# Nanobody design against a bacterial acyl-CoA thioesterase

Target, a bacterial acyl-CoA thioesterase (possibly a single domain): MGIVYHANYLKWLEIGRTELLREMGIVYVELEATGYNLPLTEVCCHYLAPARYDDFILVETGIDYLKRASIKFNYTIWDEKKEKALVEGYSIHAFTNNKGKMVRAPKEVVEKIKEYM

Starting nanobody, numbered sequentially rather than by an antibody scheme: QVQLVESGGGSVQAGGSLRLSCAASGSISNFIAMAWFRQAPGKGREGVAVINRGSRYADAVKGRFTISQDNAKNTLYLQMNSLKPEDTAMYYCAAVFYFRKGGTYWDPEGYQYWGQGTQVTVSS

All structures and binding outcomes were computed from modelled interfaces, and none was measured.

## Candidate 1

The starting nanobody, serving as the reference, received two CDR3 mutations: F to K at position 97 and Y to W at position 105. F97 had rested against target I15 and E19, while Y105 had covered target F56, I57 and L58 and hydrogen-bonded to the I57 backbone.

The candidate ranked far worse and could not be placed reliably on the target. Either a charge near target I15 or an oversized ring at 105 may have been responsible.

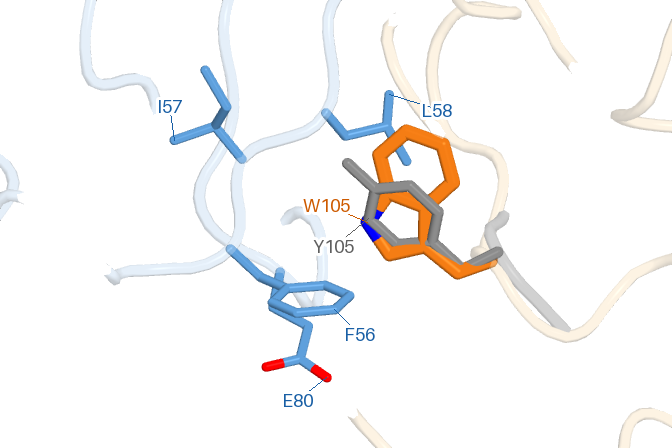
Y (gray) to W (orange) at position 105, overlaid on the reference pose, with target F56, I57, L58 and E80 in blue. Here and below, any dashes link polar atoms that lie close in one sampled model; the text goes by what most predictions agree on, which may be fewer bonds.

## Candidate 2

R to G at position 53 in CDR2 was paired with G to V at position 103 in CDR3. R53 had contacted target Y53 and D54 and hydrogen-bonded to the backbone of target R52, Y53 and D55. G103 had only grazed target L58 and K82.

This was a much poorer predicted binder. No dependable pose emerged, so lost arginine contacts and a less flexible CDR3 remained only possible explanations.

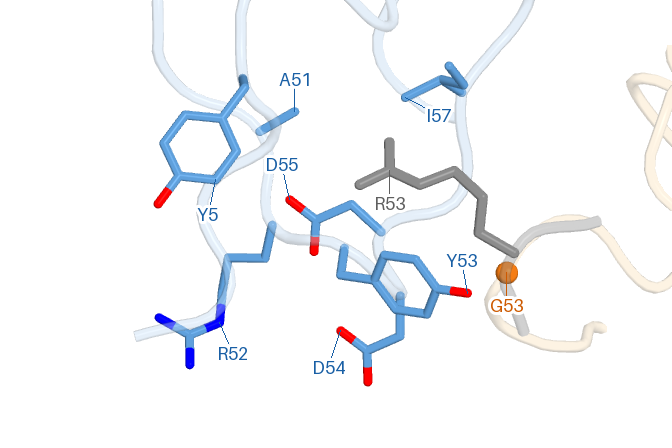
R to G at position 53, beside the target stretch from A51 to D55.

## Candidate 3

The mutations were I to L at position 32 in CDR1 and S to T at position 55 in CDR2. I32 had sat against target W12, I57 and V59, whereas S55 had hardly reached target F56.

The pair ranked better and became the reference. L32 touched only target V59, T55 stayed peripheral, and binder N52 lost a hydrogen bond to the target I57 backbone. These contacts did not explain the gain.

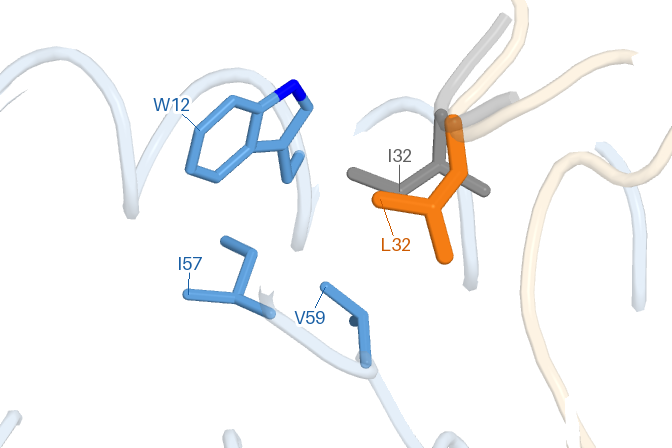
I to L at position 32, with target W12, I57 and V59.

## Candidate 4

N to W at position 52 replaced a small polar CDR2 residue that had lain against target F56.

The mutation was expected to reduce affinity sharply. The modelled complex was too uncertain to assign contacts, but the large indole ring probably lacked room beside the target loop.

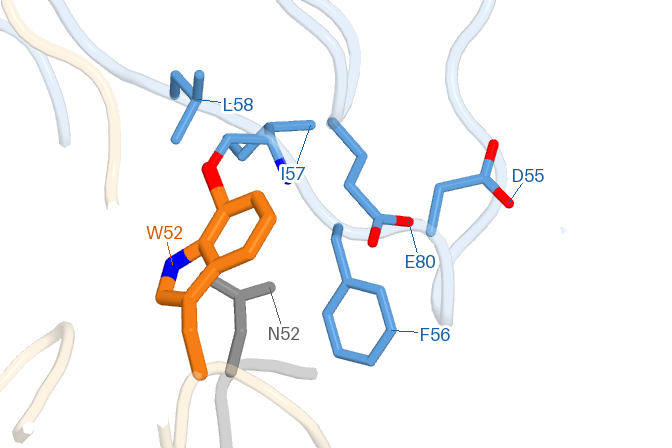
N to W at position 52, near target D55, F56 and I57.

## Candidate 5

This candidate combined R to Q at position 53 with G to A at position 103. R53 had contacted target Y53, D54 and I57 in addition to making its backbone hydrogen bonds. G103 had skimmed target L58 and K82.

It was inferior by the score. Q53 retained only the contact with target Y53, A103 remained marginal, and the backbone of binder G102 lost a hydrogen bond to target E60. The cost could have come from either loop.

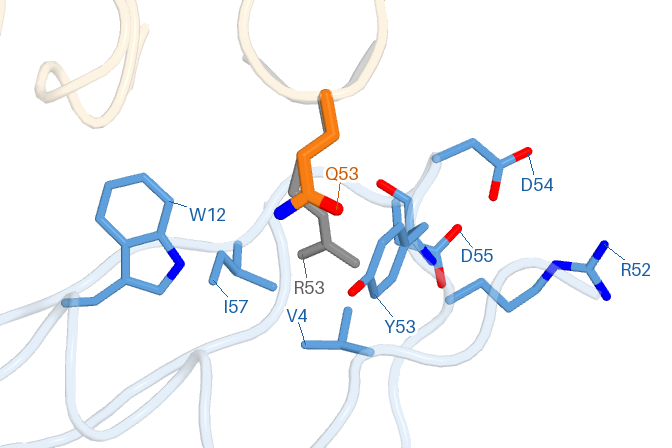
R to Q at position 53, with target R52, Y53, D54, D55 and I57.

## Candidate 6

G to I at position 54 in CDR2 accompanied Y to T at position 105. G54 had made faint contact with target D54 and F56, while Y105 had spanned target F56 to L58 and bonded to the I57 backbone.

The result was expected to be a far weaker binder. I54 now pressed against target D54 and F56, but T105 reached only F56. Elsewhere, binder L32 gained contact with target L58, binder N52 recovered its hydrogen bond, and binder Y113 stopped packing against target E19. Losing the broad ring at 105 was a plausible cause, though it was not tested alone.

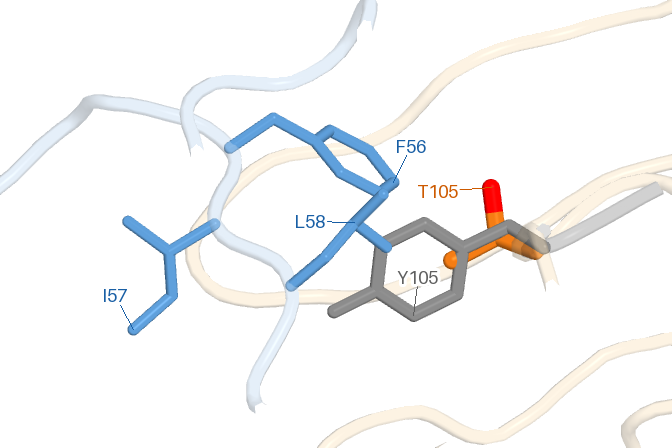
Y to T at position 105, facing target F56, I57 and L58.

## Candidate 7

R to Y at position 56 in CDR2 came with Y to W at position 113 in CDR3. R56 had leaned on target F56 and formed a salt bridge with target E80. Y113 had touched and hydrogen-bonded to target E19.

The candidate ranked much worse. Y56 kept both neighbours without the salt bridge, while W113 preserved the hydrogen bond and lay against target R22. The missing charge pair seemed the likelier reason, although the tryptophan may have contributed.

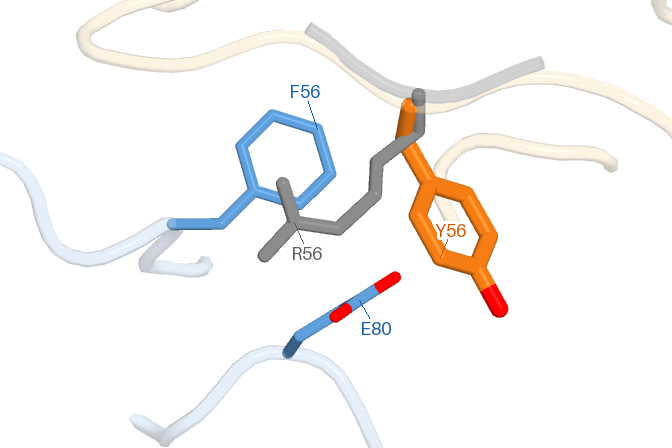
R to Y at position 56, with target F56 and E80.

## Candidate 8

V to L at position 50 lengthened a hydrophobic CDR2 side chain that had touched target F56.

This mutation was expected to enhance affinity and was carried into the new reference. L50 had the same partner, so its extra reach probably gave a snugger fit against the aromatic ring.

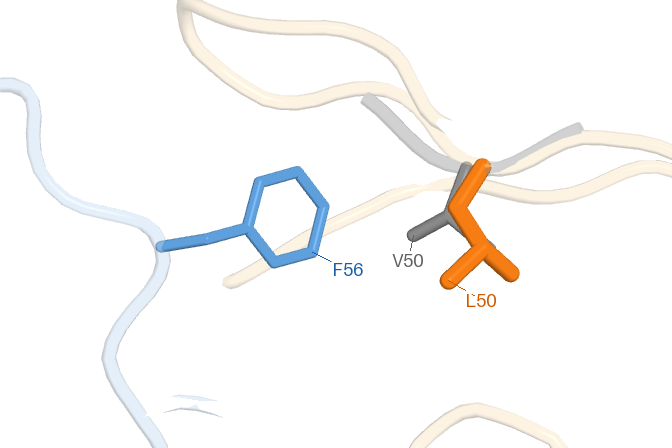
V to L at position 50, next to target F56.

## Candidate 9

The mutations were R to K at position 53 and, in CDR3, F to M at position 99. In the current reference, R53 had contacted target Y53 and D54 without its earlier hydrogen bonds. F99 had rested on target L58, with backbone hydrogen bonds to V59 and T61 of that strand.

By the score, this pair was far inferior. K53 touched and hydrogen-bonded to target Y53 but left D54, M99 kept the strand contacts, and binder R100 lost contact with target Y116. Flexible methionine may have supported CDR3 less well, but these modest shifts did not clearly explain so large a drop.

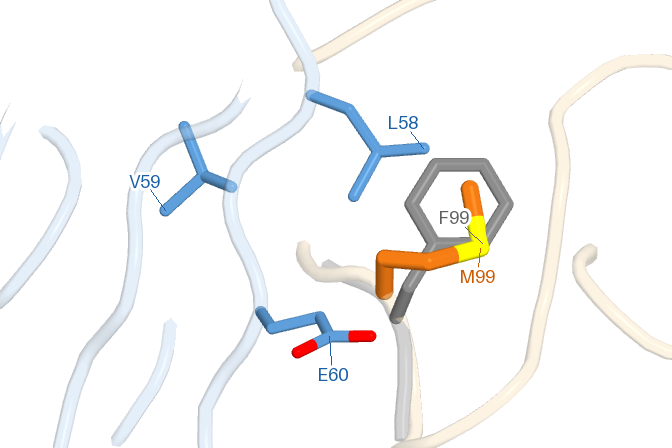
F to M at position 99, along target L58, V59 and E60.

## Candidate 10

L to I at position 32 restored the starting residue. L32 had been nestled against target W12 and V59 in the reference.

The reversal made a far poorer predicted binder, although I32 touched the same residues. This isolated a preference for leucine that candidate 3 had only suggested. Because the two are isomers, the location of the side-chain branch probably determined the fit.

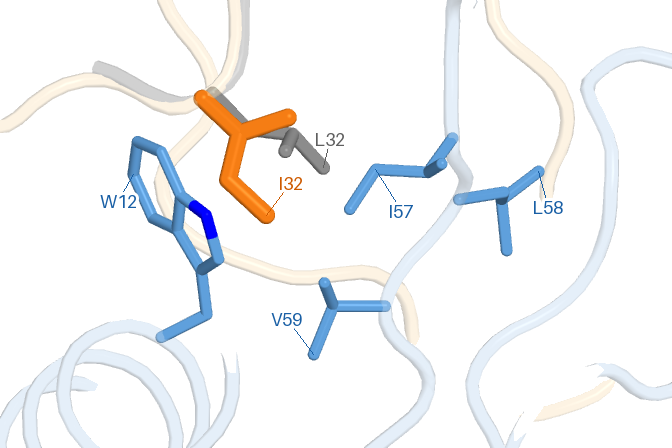
L to I at position 32, among target W12, I57, L58 and V59.

## Candidate 11

Y to F at position 105 removed a hydroxyl group. The tyrosine had hydrogen-bonded to the target I57 backbone and lain across target F56, I57 and L58.

The ranking was essentially unchanged, and the reference was retained. F105 kept the ring contacts and added target E80. Binder N30 reached target I15, binder N52 bonded to the target I57 backbone, and binder R53 replaced L32 against target W12. The hydroxyl appeared dispensable, perhaps because N52 compensated.

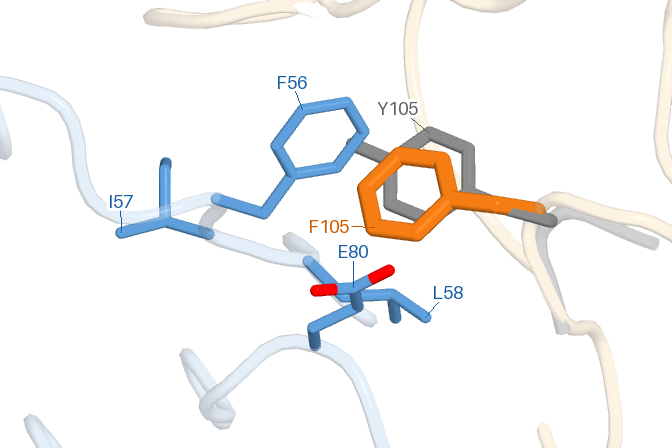
Y to F at position 105, with target F56, I57, L58 and E80.

## Candidate 12

R to L at position 53 put a hydrophobic residue where arginine had met target Y53 and D54.

Predicted affinity fell steeply. L53 instead contacted target W12, D55 and I57. Binder N30 gained target I15, binder L32 gained target I57, and binder N52 regained its hydrogen bond. Leaving target Y53 and D54, or shielding acidic D55 with a nonpolar group, may have outweighed these additions.

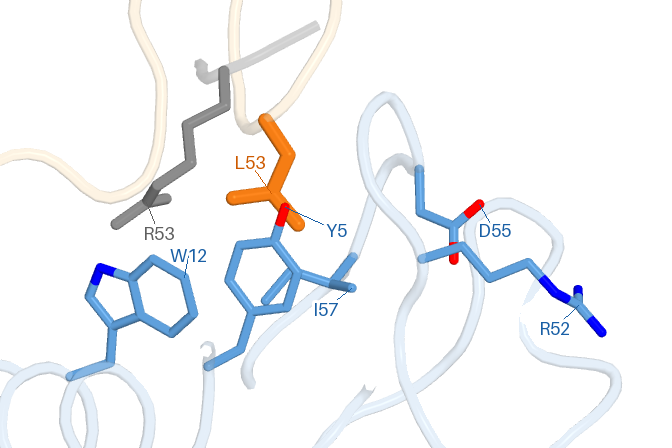
R to L at position 53, with the earlier binder overlaid on the new pose near target W12, D55 and I57.

## Candidate 13

CDR3 received F to I at position 97 and T to S at position 104. F97 had lain against I15 and E19 of a target helix, and T104 had brushed target L58 and K82.

The candidate ranked about level with the reference and was not adopted. I97 kept both helix contacts, S104 grazed only target L58, and binder N30 picked up target I15. A nonaromatic hydrophobic residue therefore seemed sufficient at 97.

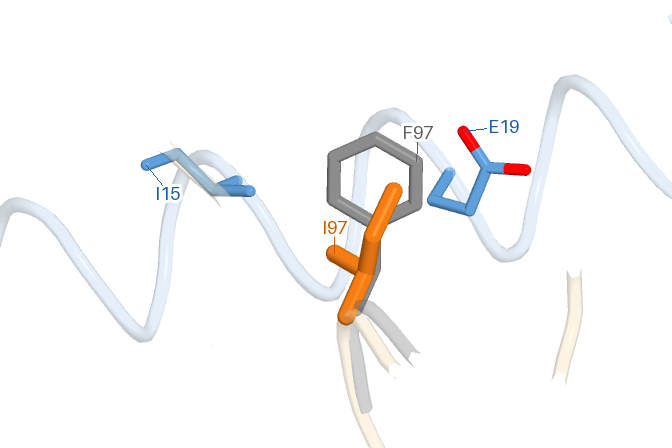
F to I at position 97, against target I15 and E19.

## Candidate 14

R to H at position 53 was combined with Y to V at position 113. R53 had touched target Y53 and D54, and Y113 had hydrogen-bonded to target E19.

A better predicted binder resulted, and it became the reference. H53 lay against target Y53 and hydrogen-bonded to it, V113 had no lasting target contact, and binder N30 gained target I15. The bond from Y113 was apparently expendable here, but neither mutation could be credited separately.

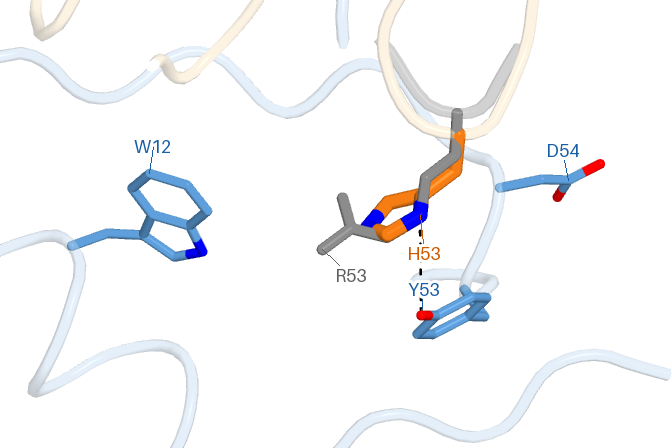
R to H at position 53, with target W12, Y53 and D54.

## Candidate 15

H to V at position 53 removed the ring that had touched and hydrogen-bonded to target Y53.

Predicted binding stayed about the same, so histidine was kept. V53 contacted target D54 instead, which suggested that the histidine's hydrogen bond was not essential to the preceding gain.

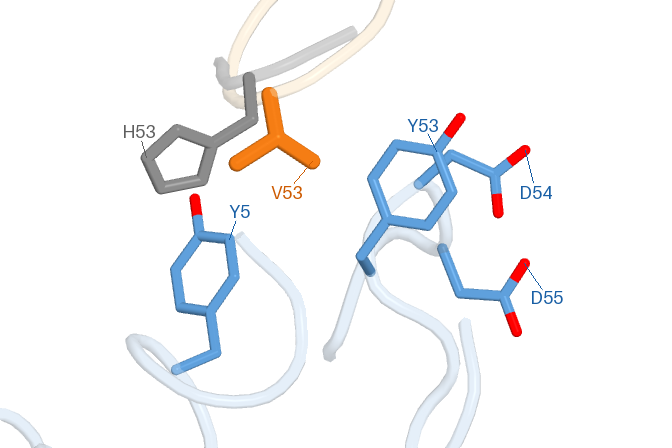
H to V at position 53, beside target Y53, D54 and D55.

## Candidate 16

F to I at position 99 was tried with G to R at position 103. F99 had covered target L58 and paired through its backbone with target V59 and T61. G103 had been just within reach of target L58 and K82.

The candidate ranked far worse, and no trustworthy pose was obtained. Isoleucine may have disturbed packing on the strand, or arginine may have strained the loop or been repelled by target K82.

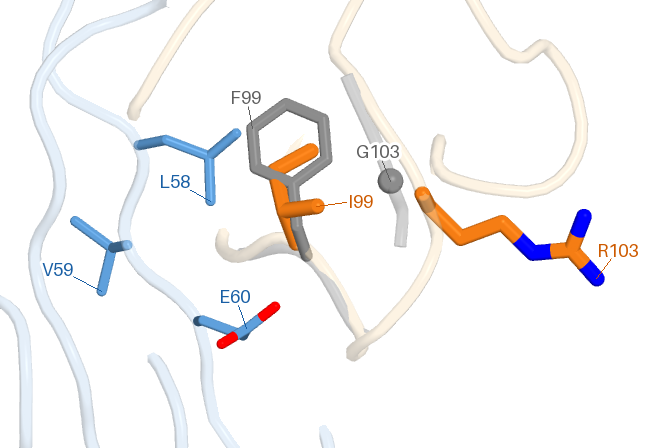
F to I at position 99 and G to R at position 103, with target L58, V59 and E60.

## The resulting design

Candidate 14 was the best overall and ranked far better than the start. It carried I to L at position 32, V to L at position 50, R to H at position 53, S to T at position 55 and Y to V at position 113.

Final sequence: QVQLVESGGGSVQAGGSLRLSCAASGSISNFLAMAWFRQAPGKGREGVALINHGTRYADAVKGRFTISQDNAKNTLYLQMNSLKPEDTAMYYCAAVFYFRKGGTYWDPEGYQVWGQGTQVTVSS

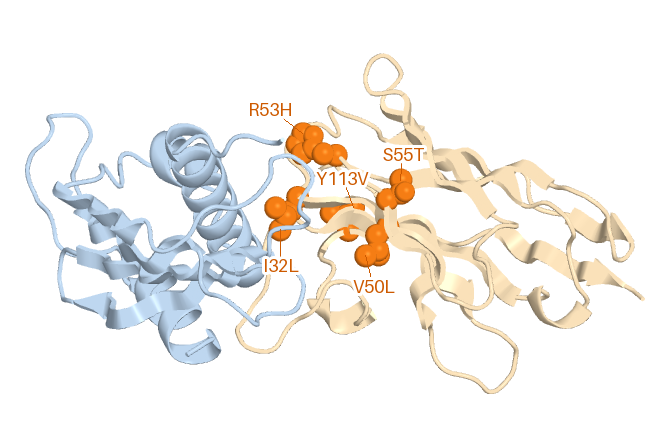
The final complex, with the target in pale blue, the binder in pale orange and side chains differing from the start as orange spheres.

## What the predictions favored

The predictions favored well-fitted hydrophobic side chains around target W12 and the stretch from F56 to V59. On the binder, leucine outranked isoleucine at 32 and valine at 50. Tyrosine or phenylalanine served at 105, and phenylalanine or isoleucine served at 97, against the target helix.

The best design also kept binder F99 paired with the target strand and binder R56 in a salt bridge with target E80. Binder Y98 lay along the helix and hydrogen-bonded to target E23, which also formed a salt bridge with binder R100, though neither binder position was varied. At binder position 53, histidine and valine were comparable alongside V113, so the preference was not simply for polarity.

The clearest substitutions to avoid were isoleucine at 32, tryptophan at 52 and leucine at 53, each unfavorable alone. Replacing binder R56, F99 or G103, putting lysine at 97, or using threonine or tryptophan at 105 also accompanied poorer predicted binding, but these were tested only in pairs, leaving their individual costs uncertain.